A binding site made mostly of β-strands poses a chemical problem: oily side chains lie among hydroxyls, charges and backbone groups, and a binder must cover the former without stranding the latter away from water. Here the site belongs to an immunoglobulin V-set domain-containing protein from Oryzias latipes, and the binder is a nanobody.

Target sequence: SSFAFLYEINIEGFEGEQTSFLCSHKLASSRKKYFCKDPCNKDEDILATVVPGGRTVKGRLSLKDFGDGVFSVTFNPLQLSDTHLYYCAVERLGFVTYTSVDIRVQKGAWIIISSYYDLSYSVIYVLINWRENQLL

Starting nanobody: DVQLQASGGGSVQAGGSLRLSCVASQNLSDDYVMGWYRQVPGSQRERVALIYYTQTIYAGSVEGRFTISRDNAKNSIYLQMNNLKPEDSAVYYCRAVEYPEYWGQGTQVTVSS

In silico complex, binder last:
Amino acid sequence: SSFAFLYEINIEGFEGEQTSFLCSHKLASSRKKYFCKDPCNKDEDILATVVPGGRTVKGRLSLKDFGDGVFSVTFNPLQLSDTHLYYCAVERLGFVTYTSVDIRVQKGAWIIISSYYDLSYSVIYVLINWRENQLL
Amino acid sequence: DVQLQASGGGSVQAGGSLRLSCVASQNLSDDYVMGWYRQVPGSQRERVALIYYTQTIYAGSVEGRFTISRDNAKNSIYLQMNNLKPEDSAVYYCRAVEYPEYWGQGTQVTVSS
Repeated sequence: SSFAFLYEINIEGFEGEQTSFLCSHKLASSRKKYFCKDPCNKDEDILATVVPGGRTVKGRLSLKDFGDGVFSVTFNPLQLSDTHLYYCAVERLGFVTYTSVDIRVQKGAWIIISSYYDLSYSVIYVLINWRENQLL
Repeated sequence: DVQLQASGGGSVQAGGSLRLSCVASQNLSDDYVMGWYRQVPGSQRERVALIYYTQTIYAGSVEGRFTISRDNAKNSIYLQMNNLKPEDSAVYYCRAVEYPEYWGQGTQVTVSS
């Protein structure tokens, strides 16, 4: 069955891969923007900040402001510990506006497909990598 | 500099479909934010759709009806417009968002009731 998403941006990715996504905010072209970890109520929850037209790199995380109220958030590489709720945030005069981002990171799954015939019957084997076999 | 040429506009009755194409002068990659915008005379340009890697973002007025796509092998982005309404009539432009000065020539879409 379908599960209704409670978050504005939902990212699913695999450990060891790069993931990059956009946050888009109205009337935010000239505003400072940041990416923070839930609950985003302390300075240490702020992972990186970017100014209009700028780029910020903090370890595996980078932010790039493209203008027009749009900035990207890139994890390279993703780690399992990145699974968390985050916010894209825009500083306004006297308040902050937020876009929620749910990131779920999975171990890689290796699938080896082999086939053979047995008694007029084709069988496909799926060999799953030792990391983890997760179906969402 | 990335230069973009939009095409595929035309006249169609309400409820109809059109597909716009936009060809880039240089190789595109997924890390460009590509977009379609539209403008009615006398109004500001309105952002219609963005694409970045596999992520798409749409204006609320077109969501469910328009689909943006990209084919990097052809240096192209597309806008499939279904269930067109008279209020979709405009000149449509494509661009890479990082290069706001390069609007190029647009393609006219006219939807009659």

Every structure and outcome here is computed, and none comes from a binding measurement. Residues are numbered sequentially along each chain, not by an antibody scheme, and belong to the nanobody unless marked as the target's. Each candidate is made from the template, the best design so far.

## Candidate 1: M34L

M34, in CDR1, makes no lasting contact with the target. What does M34L do?

The candidate is predicted to bind more tightly and becomes the template. L34 makes no lasting contact either, so the contacts do not explain the gain.

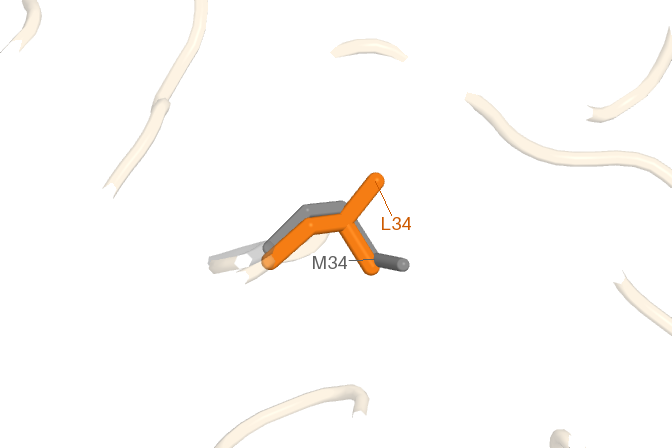
M34L, with the old side chain gray and the new one orange; target residues, blue in close-ups, are too distant to appear. The close-ups each come from a single predicted structure, whose polar contacts are dashed; the description keeps to bonds found in a majority of the models.

## Candidate 2: Y99D

Y99, in CDR3, has no stable partner on the target. How does Y99D fare?

Predicted binding is about the same, and the template stands. D99 also lacks a partner, which suggests that this position contributes little in this template.

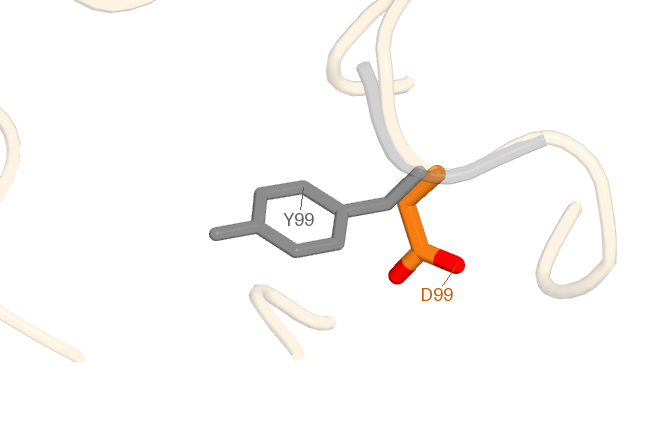
Y99D, with no target residue near enough to draw.

## Candidate 3: D31S

D31, in CDR1, only grazes target F66. What follows from D31S?

This nanobody is predicted to bind more weakly, so D31 stays. S31 has no persistent contact, and losing so faint a touch hardly explains the result.

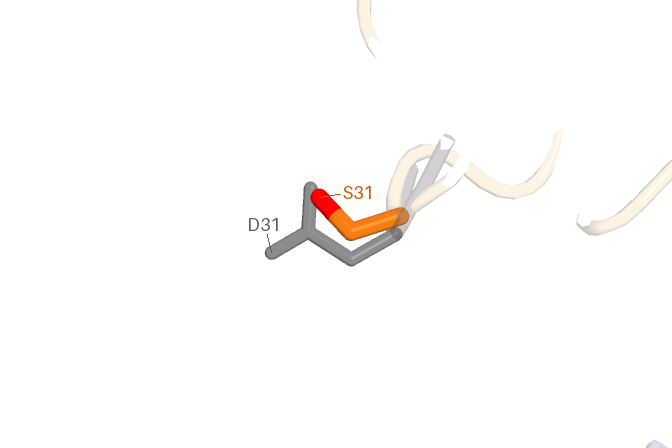
D31S, with no target residue in drawing range.

## Candidate 4: Y52F

Y52, in CDR2, lies against target S20, F21, L22 and S72 and hydrogen-bonds to that S20. What happens when Y52F removes its hydroxyl?

The mutant is predicted to bind more weakly and is set aside. F52 keeps the same neighbors, and binder L50 gains contact with target V70, but the hydrogen bond is gone. That loss is the likely cost.

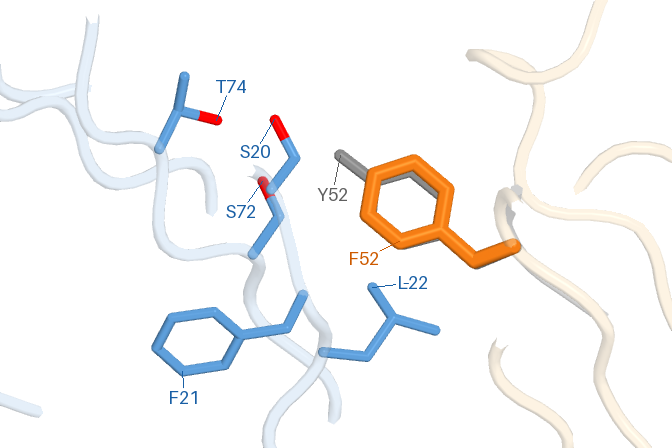
Y52F beside target S20, F21, L22, S72 and T74.

## Candidate 5: V33D

V33, in CDR1, rests on target L22 and F66. How does V33D compare?

It is predicted to bind far more weakly and is dropped. No reliable bound arrangement emerges. Pressing a carboxylate against leucine and phenylalanine probably strips away its water while offering no polar partner in return.

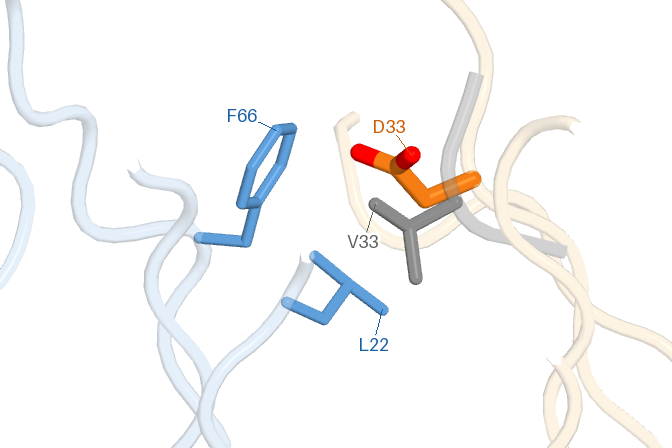
V33D laid onto the template's pose, with target L22 and F66.

## Candidate 6: V33P

The template still has V33 against target L22 and F66. What does V33P bring?

With proline, the nanobody is predicted to bind more tightly, and the template now carries M34L+V33P. P33 keeps both contacts while its surroundings rearrange. Binder Y32 meets target F66, and binder Y99 reaches target G67. Binder V97 and E98 leave target F66, and E98 gives up its salt bridge to target K64. Proline is nonpolar and restricts the backbone, so it may suit this patch while holding CDR1 in a useful shape.

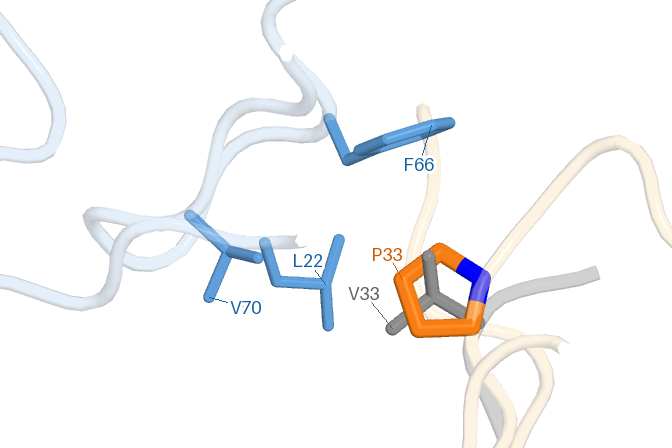
V33P with target L22, F66 and V70.

## Candidate 7: Y52F

In the new template, Y52 touches target S20, F21, L22 and S72 without a hydrogen bond. What does Y52F do here?

Predicted binding is essentially unchanged, and Y52 is retained. F52 covers the same residues. Taken with candidate 4, this suggests that the hydroxyl matters only when it has a bond to make.

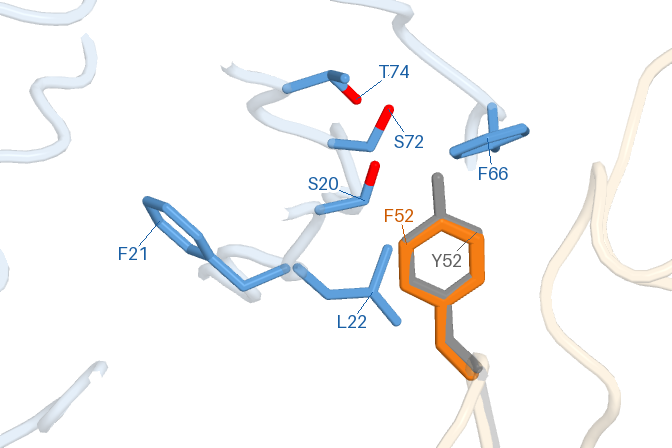
Y52F among target S20, F21, L22, F66, S72 and T74.

## Candidate 8: Q55R

Q55, in CDR2, contacts target F21 and L22 and hydrogen-bonds to the latter's backbone. What is the effect of Q55R?

The arginine variant is predicted to bind more weakly and is not kept. R55 still touches target F21 but bonds to the backbone of target S20 instead, while binder Y52 gains target F66. These additions apparently fail to repay the lost hold on target L22.

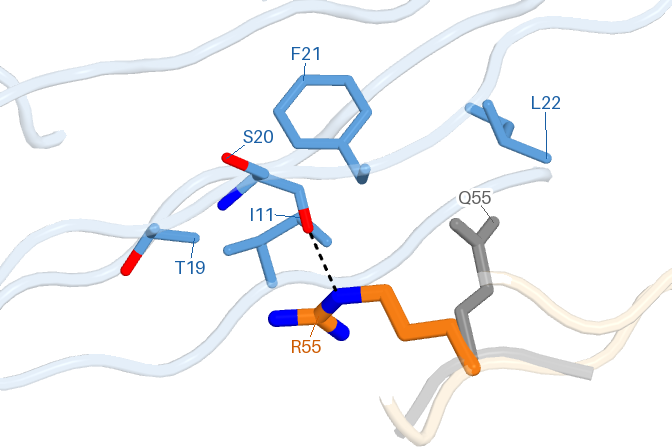
Q55R near target I11, T19, S20, F21 and L22.

## Candidate 9: Y52E

The ring of Y52 spans target S20, F21, L22 and S72. How does Y52E change matters?

The candidate is predicted to bind far more weakly, leaving the template as it is. It cannot be placed on the target with confidence. Glutamate likely sacrifices the ring's broad packing and brings a charge to a partly oily surface.

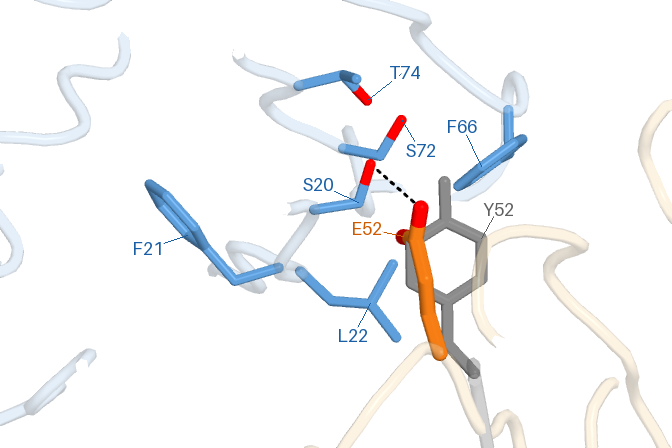
Y52E with target S20, F21, L22, F66, S72 and T74.

## Candidate 10: Y52L

Y52L puts a nonpolar, nonaromatic side chain where tyrosine meets target S20, F21, L22 and S72. What results?

This design is predicted to bind much more weakly and is discarded. Its position on the target is uncertain. Hydrophobicity alone seems insufficient, perhaps because branched leucine cannot mimic a flat ring.

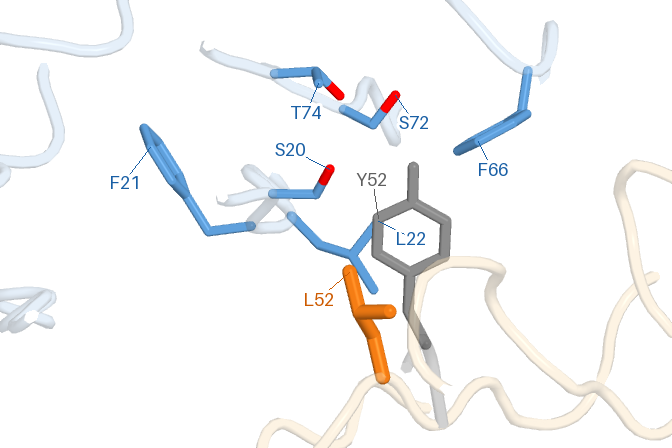
Y52L beside target S20, F21, L22, F66, S72 and T74.

## Candidate 11: P33N

P33 sits against target L22 and F66. How does P33N fare?

Predicted binding is far weaker, so proline stays. N33 touches target F66 but loses target L22. Binder V97 and E98 return to target F66, while binder Y32, Q55 and Y99 lose target F66, F21 and G67, respectively. A polar amide probably suits this oily patch poorly, and the loop also loses proline's constraint.

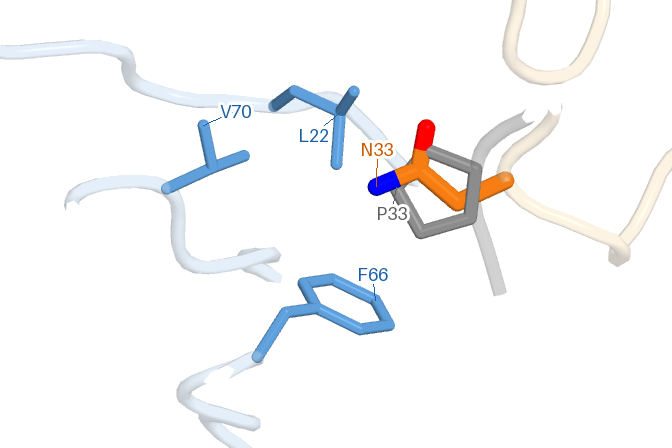
P33N with target L22, F66 and V70.

## Candidate 12: I57M

I57, in CDR2, leans on target L22. What comes of I57M?

The two designs are predicted to bind about equally, and the template keeps I57. M57 touches target S24 instead, plausibly trading one contact for another of similar worth.

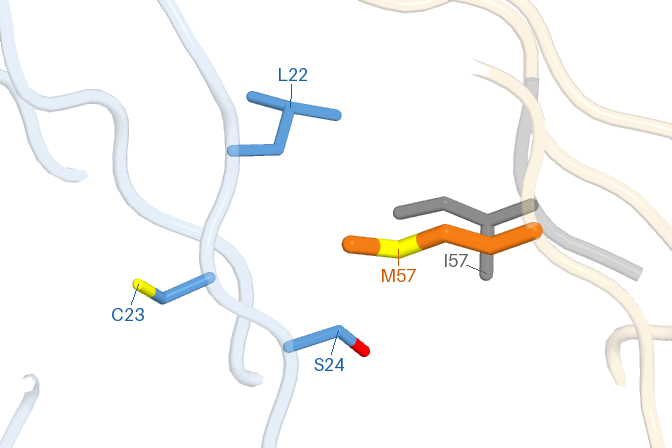
I57M near target L22, C23 and S24.

## Candidate 13: Q55L

Q55 lies along target F21 and L22, hydrogen-bonded to the latter's backbone. What does Q55L do?

The mutant is predicted to bind far more weakly and goes no further. No dependable model of its complex results. Leucine's side chain cannot hydrogen-bond, so this and Q55R both point to the value of the bond to target L22.

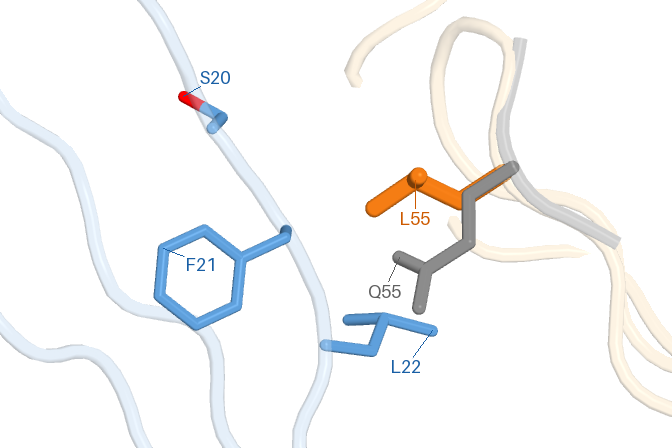
Q55L laid onto the template's pose, with target S20, F21 and L22.

## Candidate 14: Y99D

Y99 now contacts target G53, F66 and G67. What is the effect of Y99D in this template?

The nanobody is predicted to bind more weakly, so Y99 remains. D99 makes no lasting contact, and binder Q55 loses target F21. The same mutation is neutral in candidate 2, probably because the tyrosine has packing to lose only after V33P.

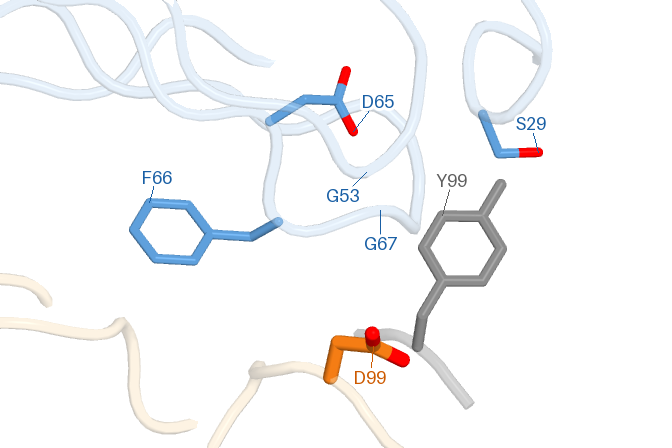
Y99D with target S29, G53, D65, F66 and G67.

## Candidate 15: Y52M

Y52M offers a flexible side chain in place of the ring on target S20, F21, L22 and S72. How does it compare?

It is predicted to bind far more weakly and is not adopted. M52 keeps those contacts except target S72, and the nanobody shifts. Binder L50 and V97 gain target L22 and F66, respectively, but binder Y32 leaves target F66 and binder P33 leaves target L22. Framework Y37 also loses its hydrogen bond to target D68. The ring may therefore help seat the whole interface.

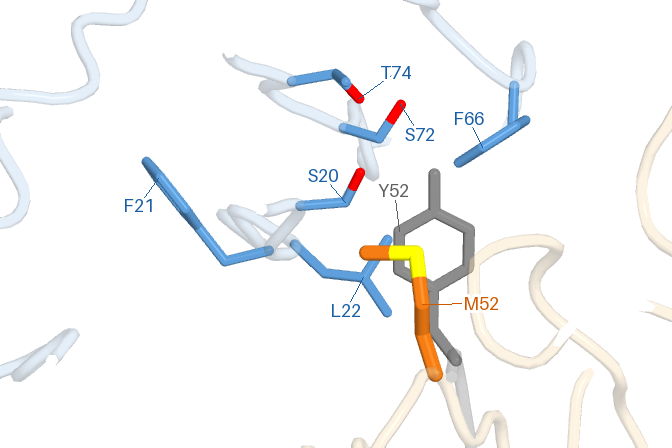
Y52M among target S20, F21, L22, F66, S72 and T74.

## Candidate 16: Y52N

What happens when Y52N replaces the ring on target S20, F21, L22 and S72 with a small amide?

Predicted binding is much weaker, and the template is unchanged. No convincing placement is found. Asparagine could pair with a serine in principle, but is probably too small and polar to cover this surface.

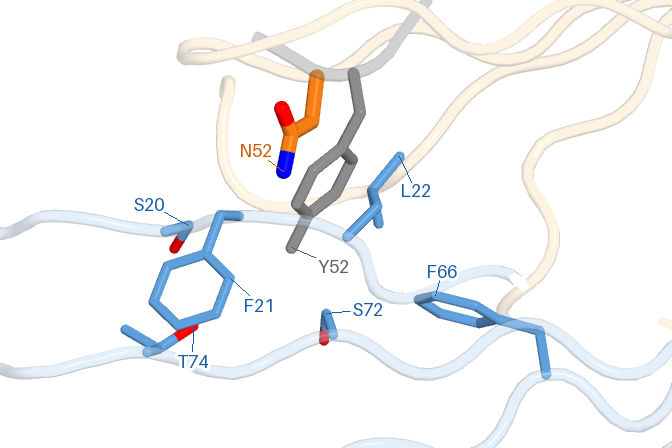
Y52N with target S20, F21, L22, F66, S72 and T74.

## Candidate 17: Y52V

Y52V puts a short, branched side chain where tyrosine touches target S20, F21, L22 and S72. What follows?

The valine variant is predicted to bind far more weakly, so tyrosine stays. Its bound geometry is unresolved. Valine presumably lacks both the reach and the flat face of the ring.

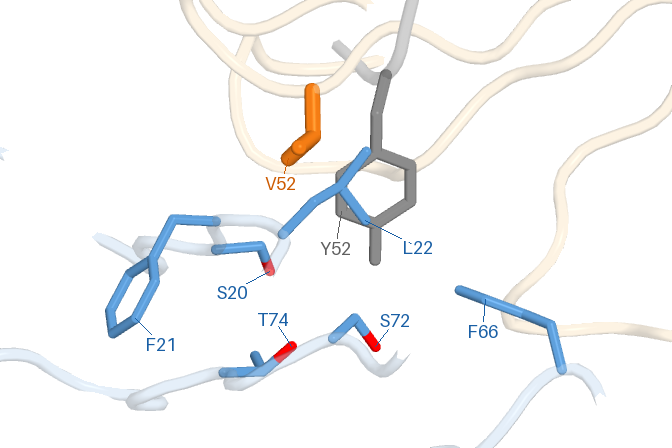
Y52V beside target S20, F21, L22, F66, S72 and T74.

## What the target wants

The best design is candidate 6, carrying M34L+V33P: DVQLQASGGGSVQAGGSLRLSCVASQNLSDDYPLGWYRQVPGSQRERVALIYYTQTIYAGSVEGRFTISRDNAKNSIYLQMNNLKPEDSAVYYCRAVEYPEYWGQGTQVTVSS

It is predicted to bind far more tightly than the starting nanobody, with moderate confidence in the modelled interface.

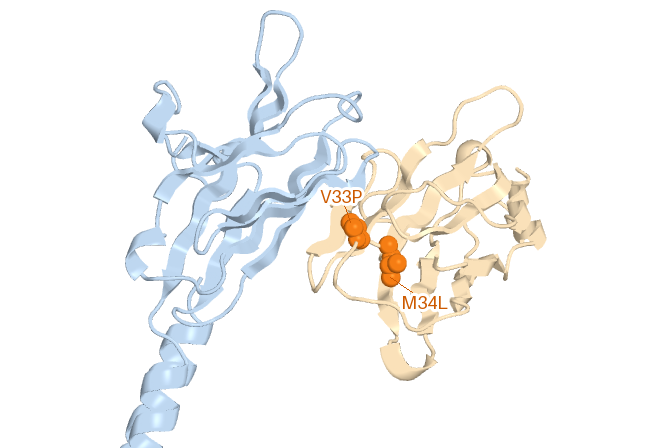
The final complex, with the target pale blue, the nanobody pale orange and the side chains of its L34 and P33 as orange spheres.

The predictions favor a binder that covers target L22 and F66 and their neighbors in the strands. Binder position 52 needs an aromatic ring, with tyrosine matching or beating phenylalanine depending on the template. Position 33 prefers a compact nonpolar residue, proline above valine. Position 55 does best with glutamine, which bonds to the backbone of target L22. With P33 in place, binder Y32 and Y99 add aromatic packing around target F66.

Leucine at binder position 34 and aspartate at 31 are favored for reasons the contacts leave open, and position 57 accepts isoleucine or methionine. Framework Y37 and R47 supply polar bonds to target D68, and R47 also bonds to target S24, though no candidate tests their worth.

The predictions disfavor nonaromatic residues at binder position 52, charged or polar ones at 33, leucine or arginine at 55, and aspartate at 99 once its tyrosine lies against the target.